# Exploring an antibody interface with L-rhamnose mutarotase

The starting design is an antibody Fv that sits mainly against loops of a bacterial L-rhamnose mutarotase. All structures here are computer-generated, and the binding effects are predicted from them rather than measured.

Target sequence: MLRKAFVMSVFPDSHDEYQRRHNPIWPELAEVLKNHGAHHYSIFLDKQRNLLFGYVEVESEARWEAIAQTDVCQRWWKHMGDVMPSNPDNSPISDALDPVFYLD

Starting design: VH: QVQLVQSGAEVKKPGSSVKVSCKASGGTDTKYIISWVRQAPGQGLEYLGWILVYYGYAKYNEKFKGRVTITADKSTSTAYMELSSLRSEDTAVYYCARAPSWNSDDDDESYYWGQGTMVTVSS VL: DVVMTQSPLSLPVTLGQPASISCRSSQSVVGGNGISYLYWFQQRPGQSPRRLIYKVSNRDSGVPDRFSGSGSGTDFTLKISRVEAEDVGVYYCMQQYSSLATFGQGTKLEIK

Computed backbone of the complex, before any changes:
Amino acid sequence: MLRKAFVMSVFPDSHDEYQRRHNPIWPELAEVLKNHGAHHYSIFLDKQRNLLFGYVEVESEARWEAIAQTDVCQRWWKHMGDVMPSNPDNSPISDALDPVFYLD
Amino acid sequence: QVQLVQSGAEVKKPGSSVKVSCKASGGTDTKYIISWVRQAPGQGLEYLGWILVYYGYAKYNEKFKGRVTITADKSTSTAYMELSSLRSEDTAVYYCARAPSWNSDDDDESYYWGQGTMVTVSS
Amino acid sequence: DVVMTQSPLSLPVTLGQPASISCRSSQSVVGGNGISYLYWFQQRPGQSPRRLIYKVSNRDSGVPDRFSGSGSGTDFTLKISRVEAEDVGVYYCMQQYSSLATFGQGTKLEIK
Repeated sequence: MLRKAFVMSVFPDSHDEYQRRHNPIWPELAEVLKNHGAHHYSIFLDKQRNLLFGYVEVESEARWEAIAQTDVCQRWWKHMGDVMPSNPDNSPISDALDPVFYLD
Repeated sequence: QVQLVQSGAEVKKPGSSVKVSCKASGGTDTKYIISWVRQAPGQGLEYLGWILVYYGYAKYNEKFKGRVTITADKSTSTAYMELSSLRSEDTAVYYCARAPSWNSDDDDESYYWGQGTMVTVSS
Repeated sequence: DVVMTQSPLSLPVTLGQPASISCRSSQSVVGGNGISYLYWFQQRPGQSPRRLIYKVSNRDSGVPDRFSGSGSGTDFTLKISRVEAEDVGVYYCMQQYSSLATFGQGTKLEIK
């Protein structure tokens, strides 16, 4: 499994709404994530800096990237556009993080 | 009709800083994006970064990270670009541009440009 | 970074003849939604740039229909069916697939 970590942002007035929308996420989105090999997906909020830290374990890079092409992911990204900065295609603006430590 | 008006031309010495303003007027969208682009004499367009004015959220071209700061004052609809540690190769016309907001309900597809601000860096 | 490569960089054209400008990206500019985030700008001498074409083939308001855009994936083309004197200037392709744009080098169109 590949370990991926990334950082995103949330608007300062949208912390609670971001959390509300993820508890739970849409059942169809959860199913697509699992069917594309995503595991142990968690997102942490830094309220002071308005940052979201995501961690996910994926079975393959290609299957992870294919999620973006699904209808449910596109609808989810559009749905999230009013609470977080996004790219022109509605995907969240994110920066990949380098792994620096792992303990089994 | 959206208009973008930039601050006037500046002459600077190497090692100093410049701050260019861009005031937007007109339009109905309050969650718009201002981009900054520069053009050295006889050269092409170079993208510096952008700001989502309402939230003050900015992103920078990595080439300029550490020297460029983009800020905004949403109460005056004004964006600012500050470039520090100026060098002669920073001599350029600096443009602001209003891009369509991709997270707005506004259908405005237009792309508006300011008049440009000449910044000359010479000793 | 996505590198945008234009060809030709200099384009002398006889008045009334067609012109074609190629733009190639170093990677796909297609979003997850299938849209190509590829744009064309015109800069007339002494003026600010203006957008001509958005998302490959859509003309901005006030852009004459002699301008057309096409392409997909990494290869894109701007065509002018009949060049007029007012078309003199530099043409830039730009990608904004992600939030940070990059421009091509520019193509200088001149009447010979």

Numbering is sequential along each chain, not by an antibody scheme. Binder residues carry VH or VL, and residues without a prefix belong to the target.

In CDR-H2, VH L52 and VH Y55 rest on F11, with the tyrosine also covering P12 and D13. VH Y57 lies against S9 and P85. VH W50 and VH K59 meet I93, and the lysine forms a salt bridge with D95. VH W102 and VL Y37 press on P88, while VL G32 and VL S99 hydrogen-bond through their backbones to D89 and N87, respectively. Each mutant is built on and compared with the incumbent, the best design so far.

## 1. What do VH W102->Y, VL Q96->M and VL Y97->R do together?

Predicted binding is weaker. The tryptophan originally leans on P88, and both VL residues graze the same loop. The mutant cannot be placed reliably, so its contacts are unknown and no single edit can be blamed.

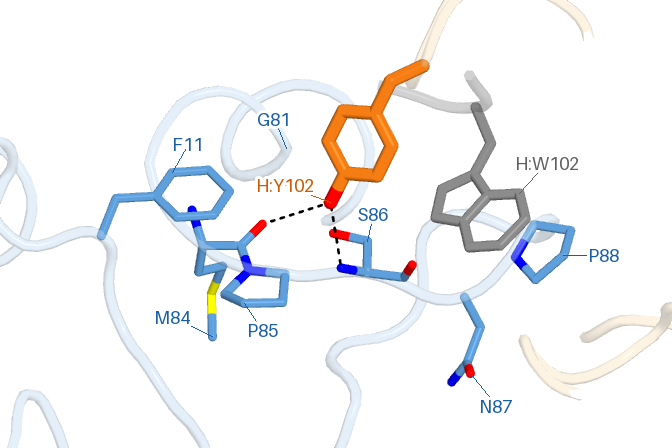
VH W102->Y near F11, P85 and P88, with the old side chain gray, the new one orange and target residues blue. Throughout, dashed lines are the polar contacts of just the one model drawn; the discussion ignores those that don't recur across predictions.

## 2. How does VL Y97->R fare alone?

It comes out ahead in the prediction and becomes the incumbent. Like the tyrosine, this CDR-L3 arginine only brushes N87, P88 and D89, though VL N33 gains contact with Q74. A positive charge may suit the acidic D89, but no salt bridge appears in this model.

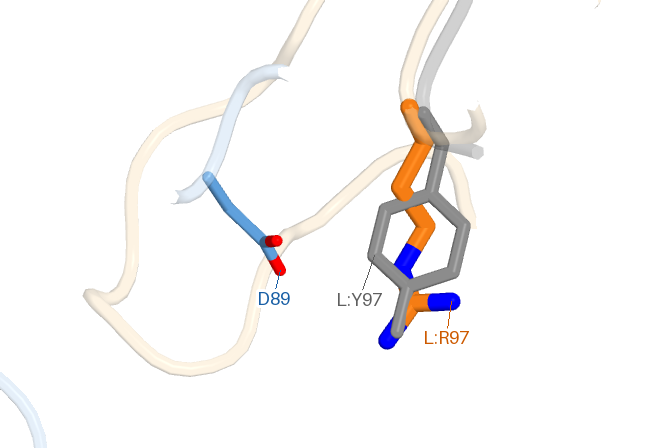
VL Y97->R beside target D89.

## 3. Does VH S104->D make a difference?

The edit is predicted to be tolerated, with no clear gain, and is not kept. An aspartate in CDR-H3 could in principle pair with K78, but it only skims that lysine, as the serine does.

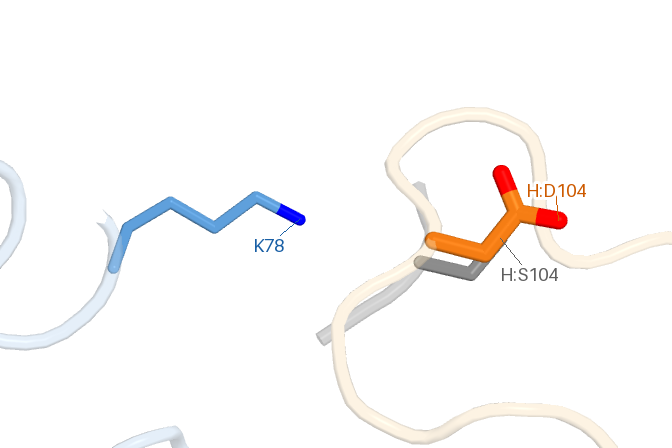
VH S104->D beside target K78.

## 4. What follows from VL S98->K?

Predicted binding is much stronger, and the edit joins the incumbent. Where serine hardly reaches N87 and P88, lysine lies against N87, forms a salt bridge with D89 and hydrogen-bonds to S91. Its length and charge seem well matched to this polar, acidic loop.

The neighbours engage too: VL Q96 settles on P88, and VL R97 packs against D89 and makes a backbone-to-backbone hydrogen bond with it. VL G32 gives up its own bond to D89.

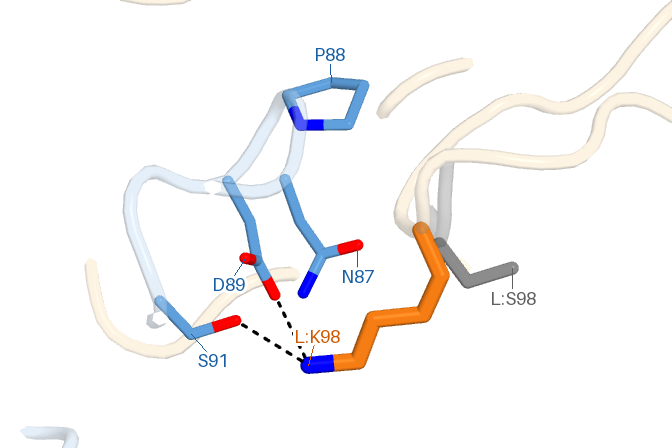
VL S98->K with N87, P88, D89 and S91.

## 5. What is the effect of VH K59->L?

It is expected to hurt badly. Leucine offers a hydrophobic contact with I93 but cannot keep the salt bridge to D95, and VH Y55 loses its hold on P12 and D13. These CDR-H2 losses apparently outweigh new hydrogen bonds elsewhere, to S86 and D89.

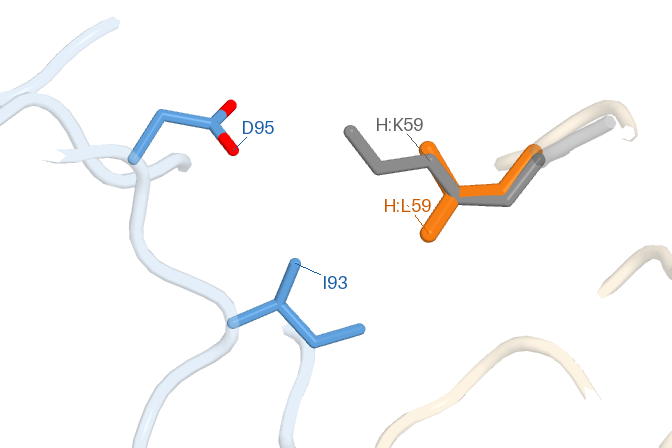
VH K59->L with I93 and D95.

## 6. How do VH G56->D, VH W102->Y and VL Q96->M combine?

The mutant comes out far behind in the prediction. The ring at VH 102 moves from N87 and P88 to P85 and S86, and the methionine only grazes P88, where glutamine sits against it. VH 56 has no steady contact either way, but neighbouring VH Y55 loses P12 and D13. Looser packing around P88 is one plausible cause among several.

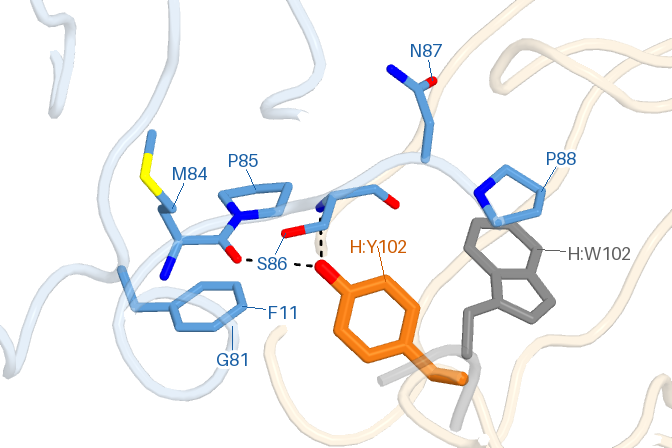
VH W102->Y with F11 and the stretch from M84 to P88.

## 7. What does VL G32->Y change?

Predicted binding is about the same, so the incumbent stays. Glycine scarcely meets the target, whereas this CDR-L1 tyrosine rests against A68, W77 and S91, with backbone hydrogen bonds to Q74 and D89. However, VL N33 leaves Q74, VL Q96 loosens from P88 and VL R97 loses its backbone bond to D89. Gains and losses may cancel.

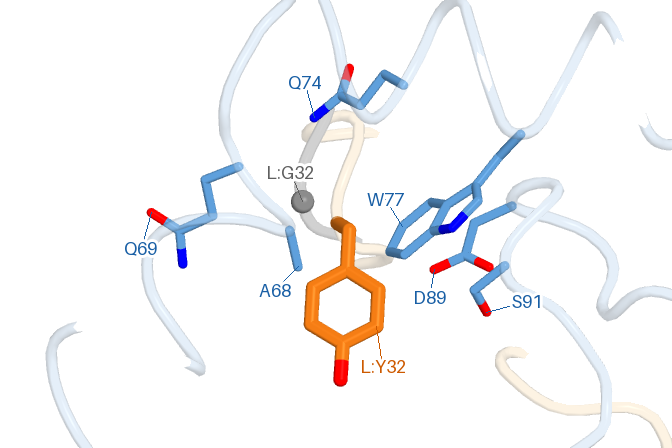
VL G32->Y among A68, Q74, W77, D89 and S91.

## 8. What happens with VH Y57->N?

It comes out level in the prediction and is not carried forward. Asparagine keeps the contact with P85 but drops S9. Elsewhere, VL Y37 gains a hydrogen bond to P88 as VH N103 loses one to K78. The ring at VH 57 appears dispensable.

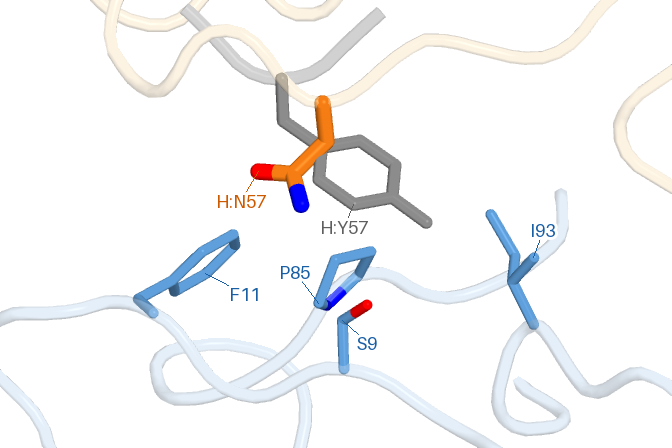
VH Y57->N with S9, F11, P85 and I93.

## 9. What about the same swap nearby, VH Y55->N?

This edit is predicted to be damaging. Tyrosine covers F11, P12 and D13 and hydrogen-bonds to D13, while asparagine bonds to S9 instead. The surroundings rearrange: VH L52 moves from F11 to P85, VH Y57 loses S9 and P85, and VH K31 picks up F11 and D13. An aromatic ring here probably helps seat CDR-H2.

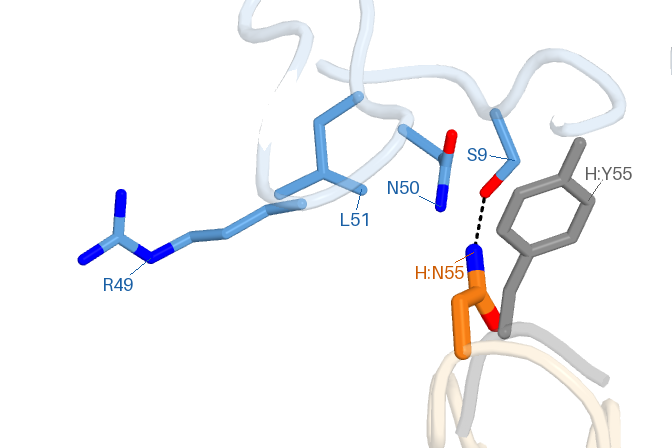
VH Y55->N near S9, R49, N50 and L51, with the old binder laid onto the new pose.

## 10. Where do VH W102->Y, VL N33->D and VL R97->Y lead?

Predicted binding is much weaker. Restoring tyrosine at VL 97 removes the arginine's salt bridge and backbone bond with D89. VL D33 leaves Q74 for D89, bringing like charges together, and VH Y102 trades N87 and P88 for F11, P85 and S86. Any of these could contribute.

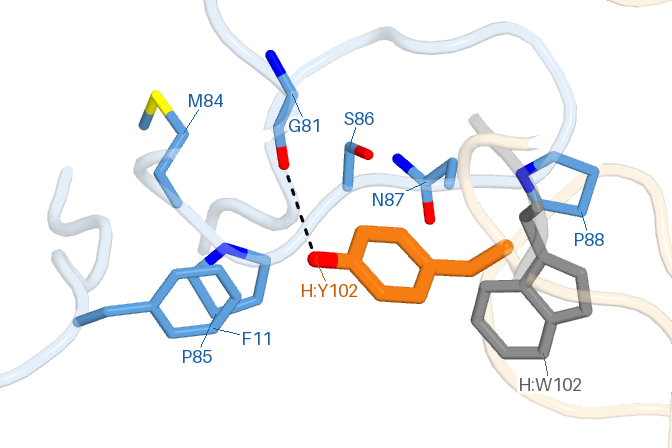
VH W102->Y with F11, P85, S86, N87 and P88.

## 11. What comes of VH N103->Y, VH D105->L and VL Q96->L?

Together they are expected to hurt greatly. VH L105 still touches K78 but cannot form the aspartate's salt bridge. VH Y103 gives up a backbone bond to K78 for contacts with F11, G81 and S86. VL L96 stays on P88, yet VL R97 and VL K98 lose contacts with that loop. The added hydrophobic surface seems a poor substitute for polar pairing.

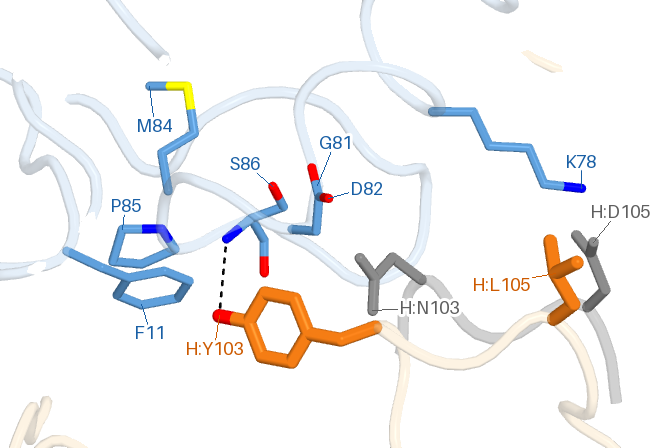
VH N103->Y and VH D105->L with F11, K78, G81 and S86.

## 12. Does VH L52->I matter?

Yes, it comes out behind in the prediction. Both isomers rest on F11, so the contacts do not explain the result. Isoleucine branches nearer the backbone and may fit less comfortably.

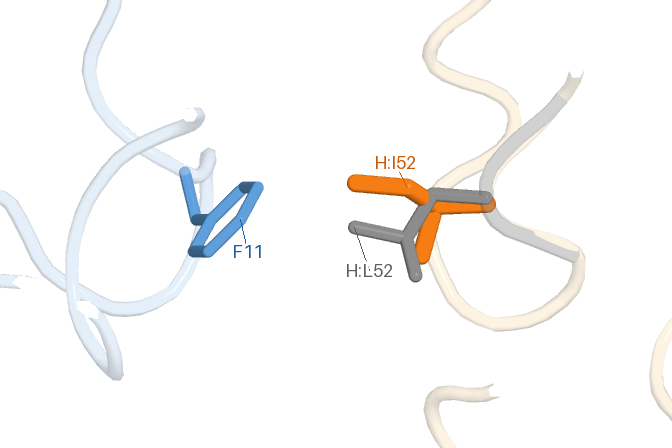
VH L52->I beside target F11.

## 13. How does a mutant with VH Y55->I, VH D105->E and VL R97->Y compare?

It is predicted to be very damaging. Isoleucine retains P12 but loses F11 and D13, and the rest of CDR-H2 changes partners. Glutamate preserves the charge but not the salt bridge to K78, suggesting that length matters too. VL Y97 only brushes D89. With several patches disturbed, the cost cannot be apportioned.

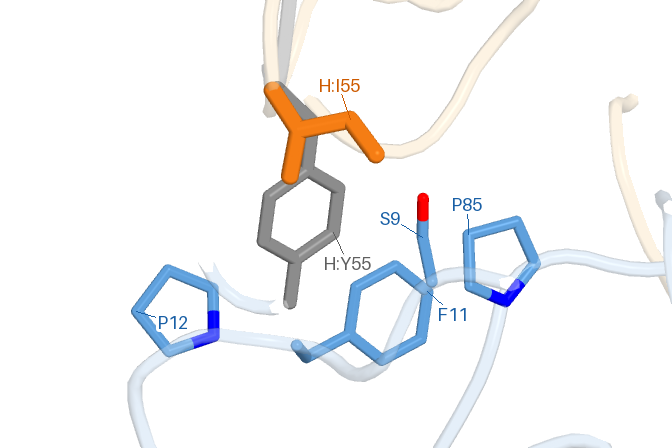
VH Y55->I near S9, F11, P12 and P85, with the old binder laid onto the new pose.

## 14. What results from VH S104->G, VL G31->A and VL N33->L?

The mutant falls far behind in the prediction. In the incumbent, the backbone of VH S104 bonds to K78, VL G31 grazes D89 and VL N33 meets Q74. The mutant's placement is too uncertain to interpret. Adding or removing glycine can reshape loops, but that is conjecture here.

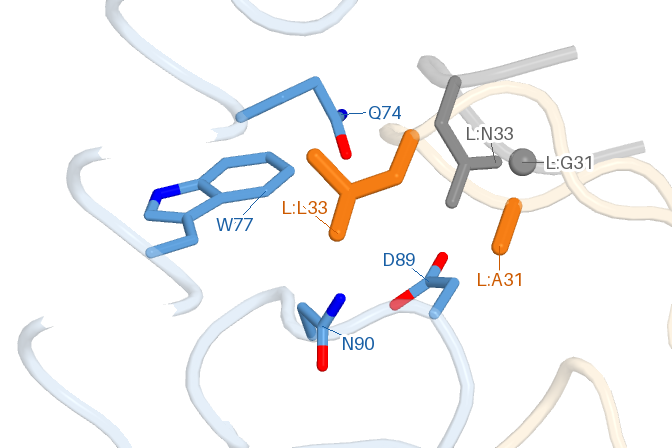
VL N33->L and VL G31->A near Q74, W77, D89 and N90, with the mutant laid onto the earlier design's pose.

## 15. What do VH Y55->H, VH Y111->L and VL G32->Y do together?

The combination is predicted to be advantageous and becomes the incumbent. VH H55 keeps an aromatic ring on F11 while releasing P12 and D13. VL Y32 again reaches A68, W77 and S91 and bonds through its backbone to Q74 and D89. VH 111 has no steady target contact before or after, and VH K59 exchanges its salt bridge for packing against I93.

Since VL G32->Y alone comes out level, the gain seems to need at least one of the VH edits, though the contacts do not show which.

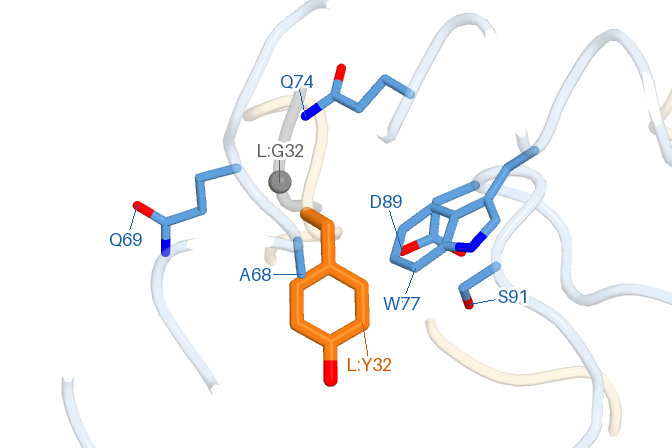
VL G32->Y with A68, Q69, Q74, W77, D89 and S91.

## 16. How does VL Q96->D fare?

Predicted binding is far weaker. Both residues only skim P88, but the pose shifts: VL K98 and VL S99 lose contacts with N87, and VH K59 leaves I93. A shorter, negatively charged side chain may disturb the way CDR-L3 meets this acidic loop.

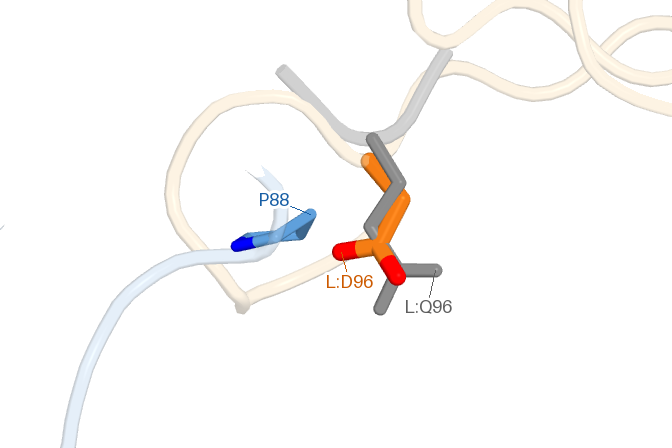
VL Q96->D beside target P88.

## 17. What is the effect of VH H55->I, VL R97->H and VL S99->T?

The set is expected to hurt severely. Isoleucine still meets F11, and VL H97 grazes N87 and P88 much as arginine does in this incumbent. Threonine keeps I93 but loses the serine's backbone bond to N87, which VL K98 also leaves. The loosening at N87 may matter, although no edit is isolated.

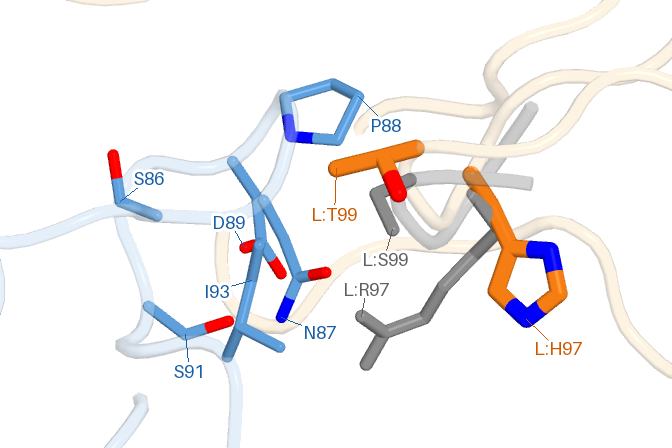
VL S99->T and VL R97->H with N87, P88, D89 and I93.

## Which design ranks highest?

Mutant 15 does, with a confidently modelled interface and much stronger predicted binding than the start. It carries VH Y55->H, VH Y111->L, VL G32->Y, VL Y97->R and VL S98->K.

Final design: VH: QVQLVQSGAEVKKPGSSVKVSCKASGGTDTKYIISWVRQAPGQGLEYLGWILVYHGYAKYNEKFKGRVTITADKSTSTAYMELSSLRSEDTAVYYCARAPSWNSDDDDESLYWGQGTMVTVSS VL: DVVMTQSPLSLPVTLGQPASISCRSSQSVVGYNGISYLYWFQQRPGQSPRRLIYKVSNRDSGVPDRFSGSGSGTDFTLKISRVEAEDVGVYYCMQQRKSLATFGQGTKLEIK

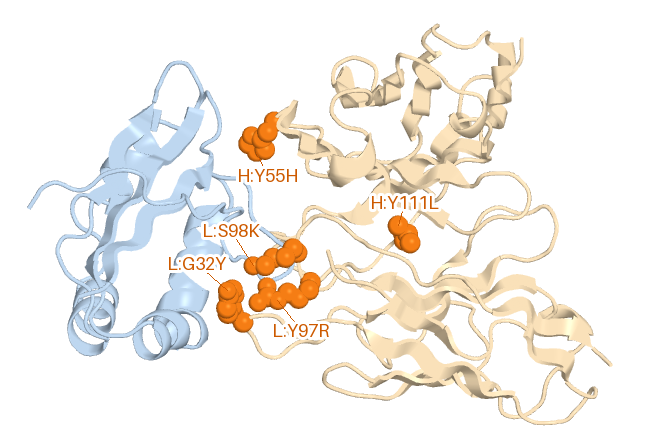
The final complex, with the target pale blue, the binder pale orange and side chains that differ from the start as orange spheres.

## What does this target want from a binder?

The predictions most clearly favor long, positive side chains facing the loop from N87 to S91: lysine at VL 98 and arginine at VL 97, each supported by a single edit. VH W102, VL Y37 and VL S99 complete the hold on that loop. Glutamine is preferred over aspartate at VL 96, despite its light contact.

Around F11, they favor leucine at VH 52 and apparently an aromatic ring at VH 55, while VH 57 can be smaller. Near I93 and D95, lysine at VH 59 does far better than leucine. K78 is met by VH D105 and the adjacent CDR-H3 backbone. Tyrosine fits at VL 32, but comes out ahead only alongside other edits.

The predictions also caution against tyrosine at VH 102, an acid at VL 33 and replacement of VH D105, though that evidence comes only from combined edits. They argue against adding bulk for extra contacts when it costs the polar pairings at K78, N87 and D89.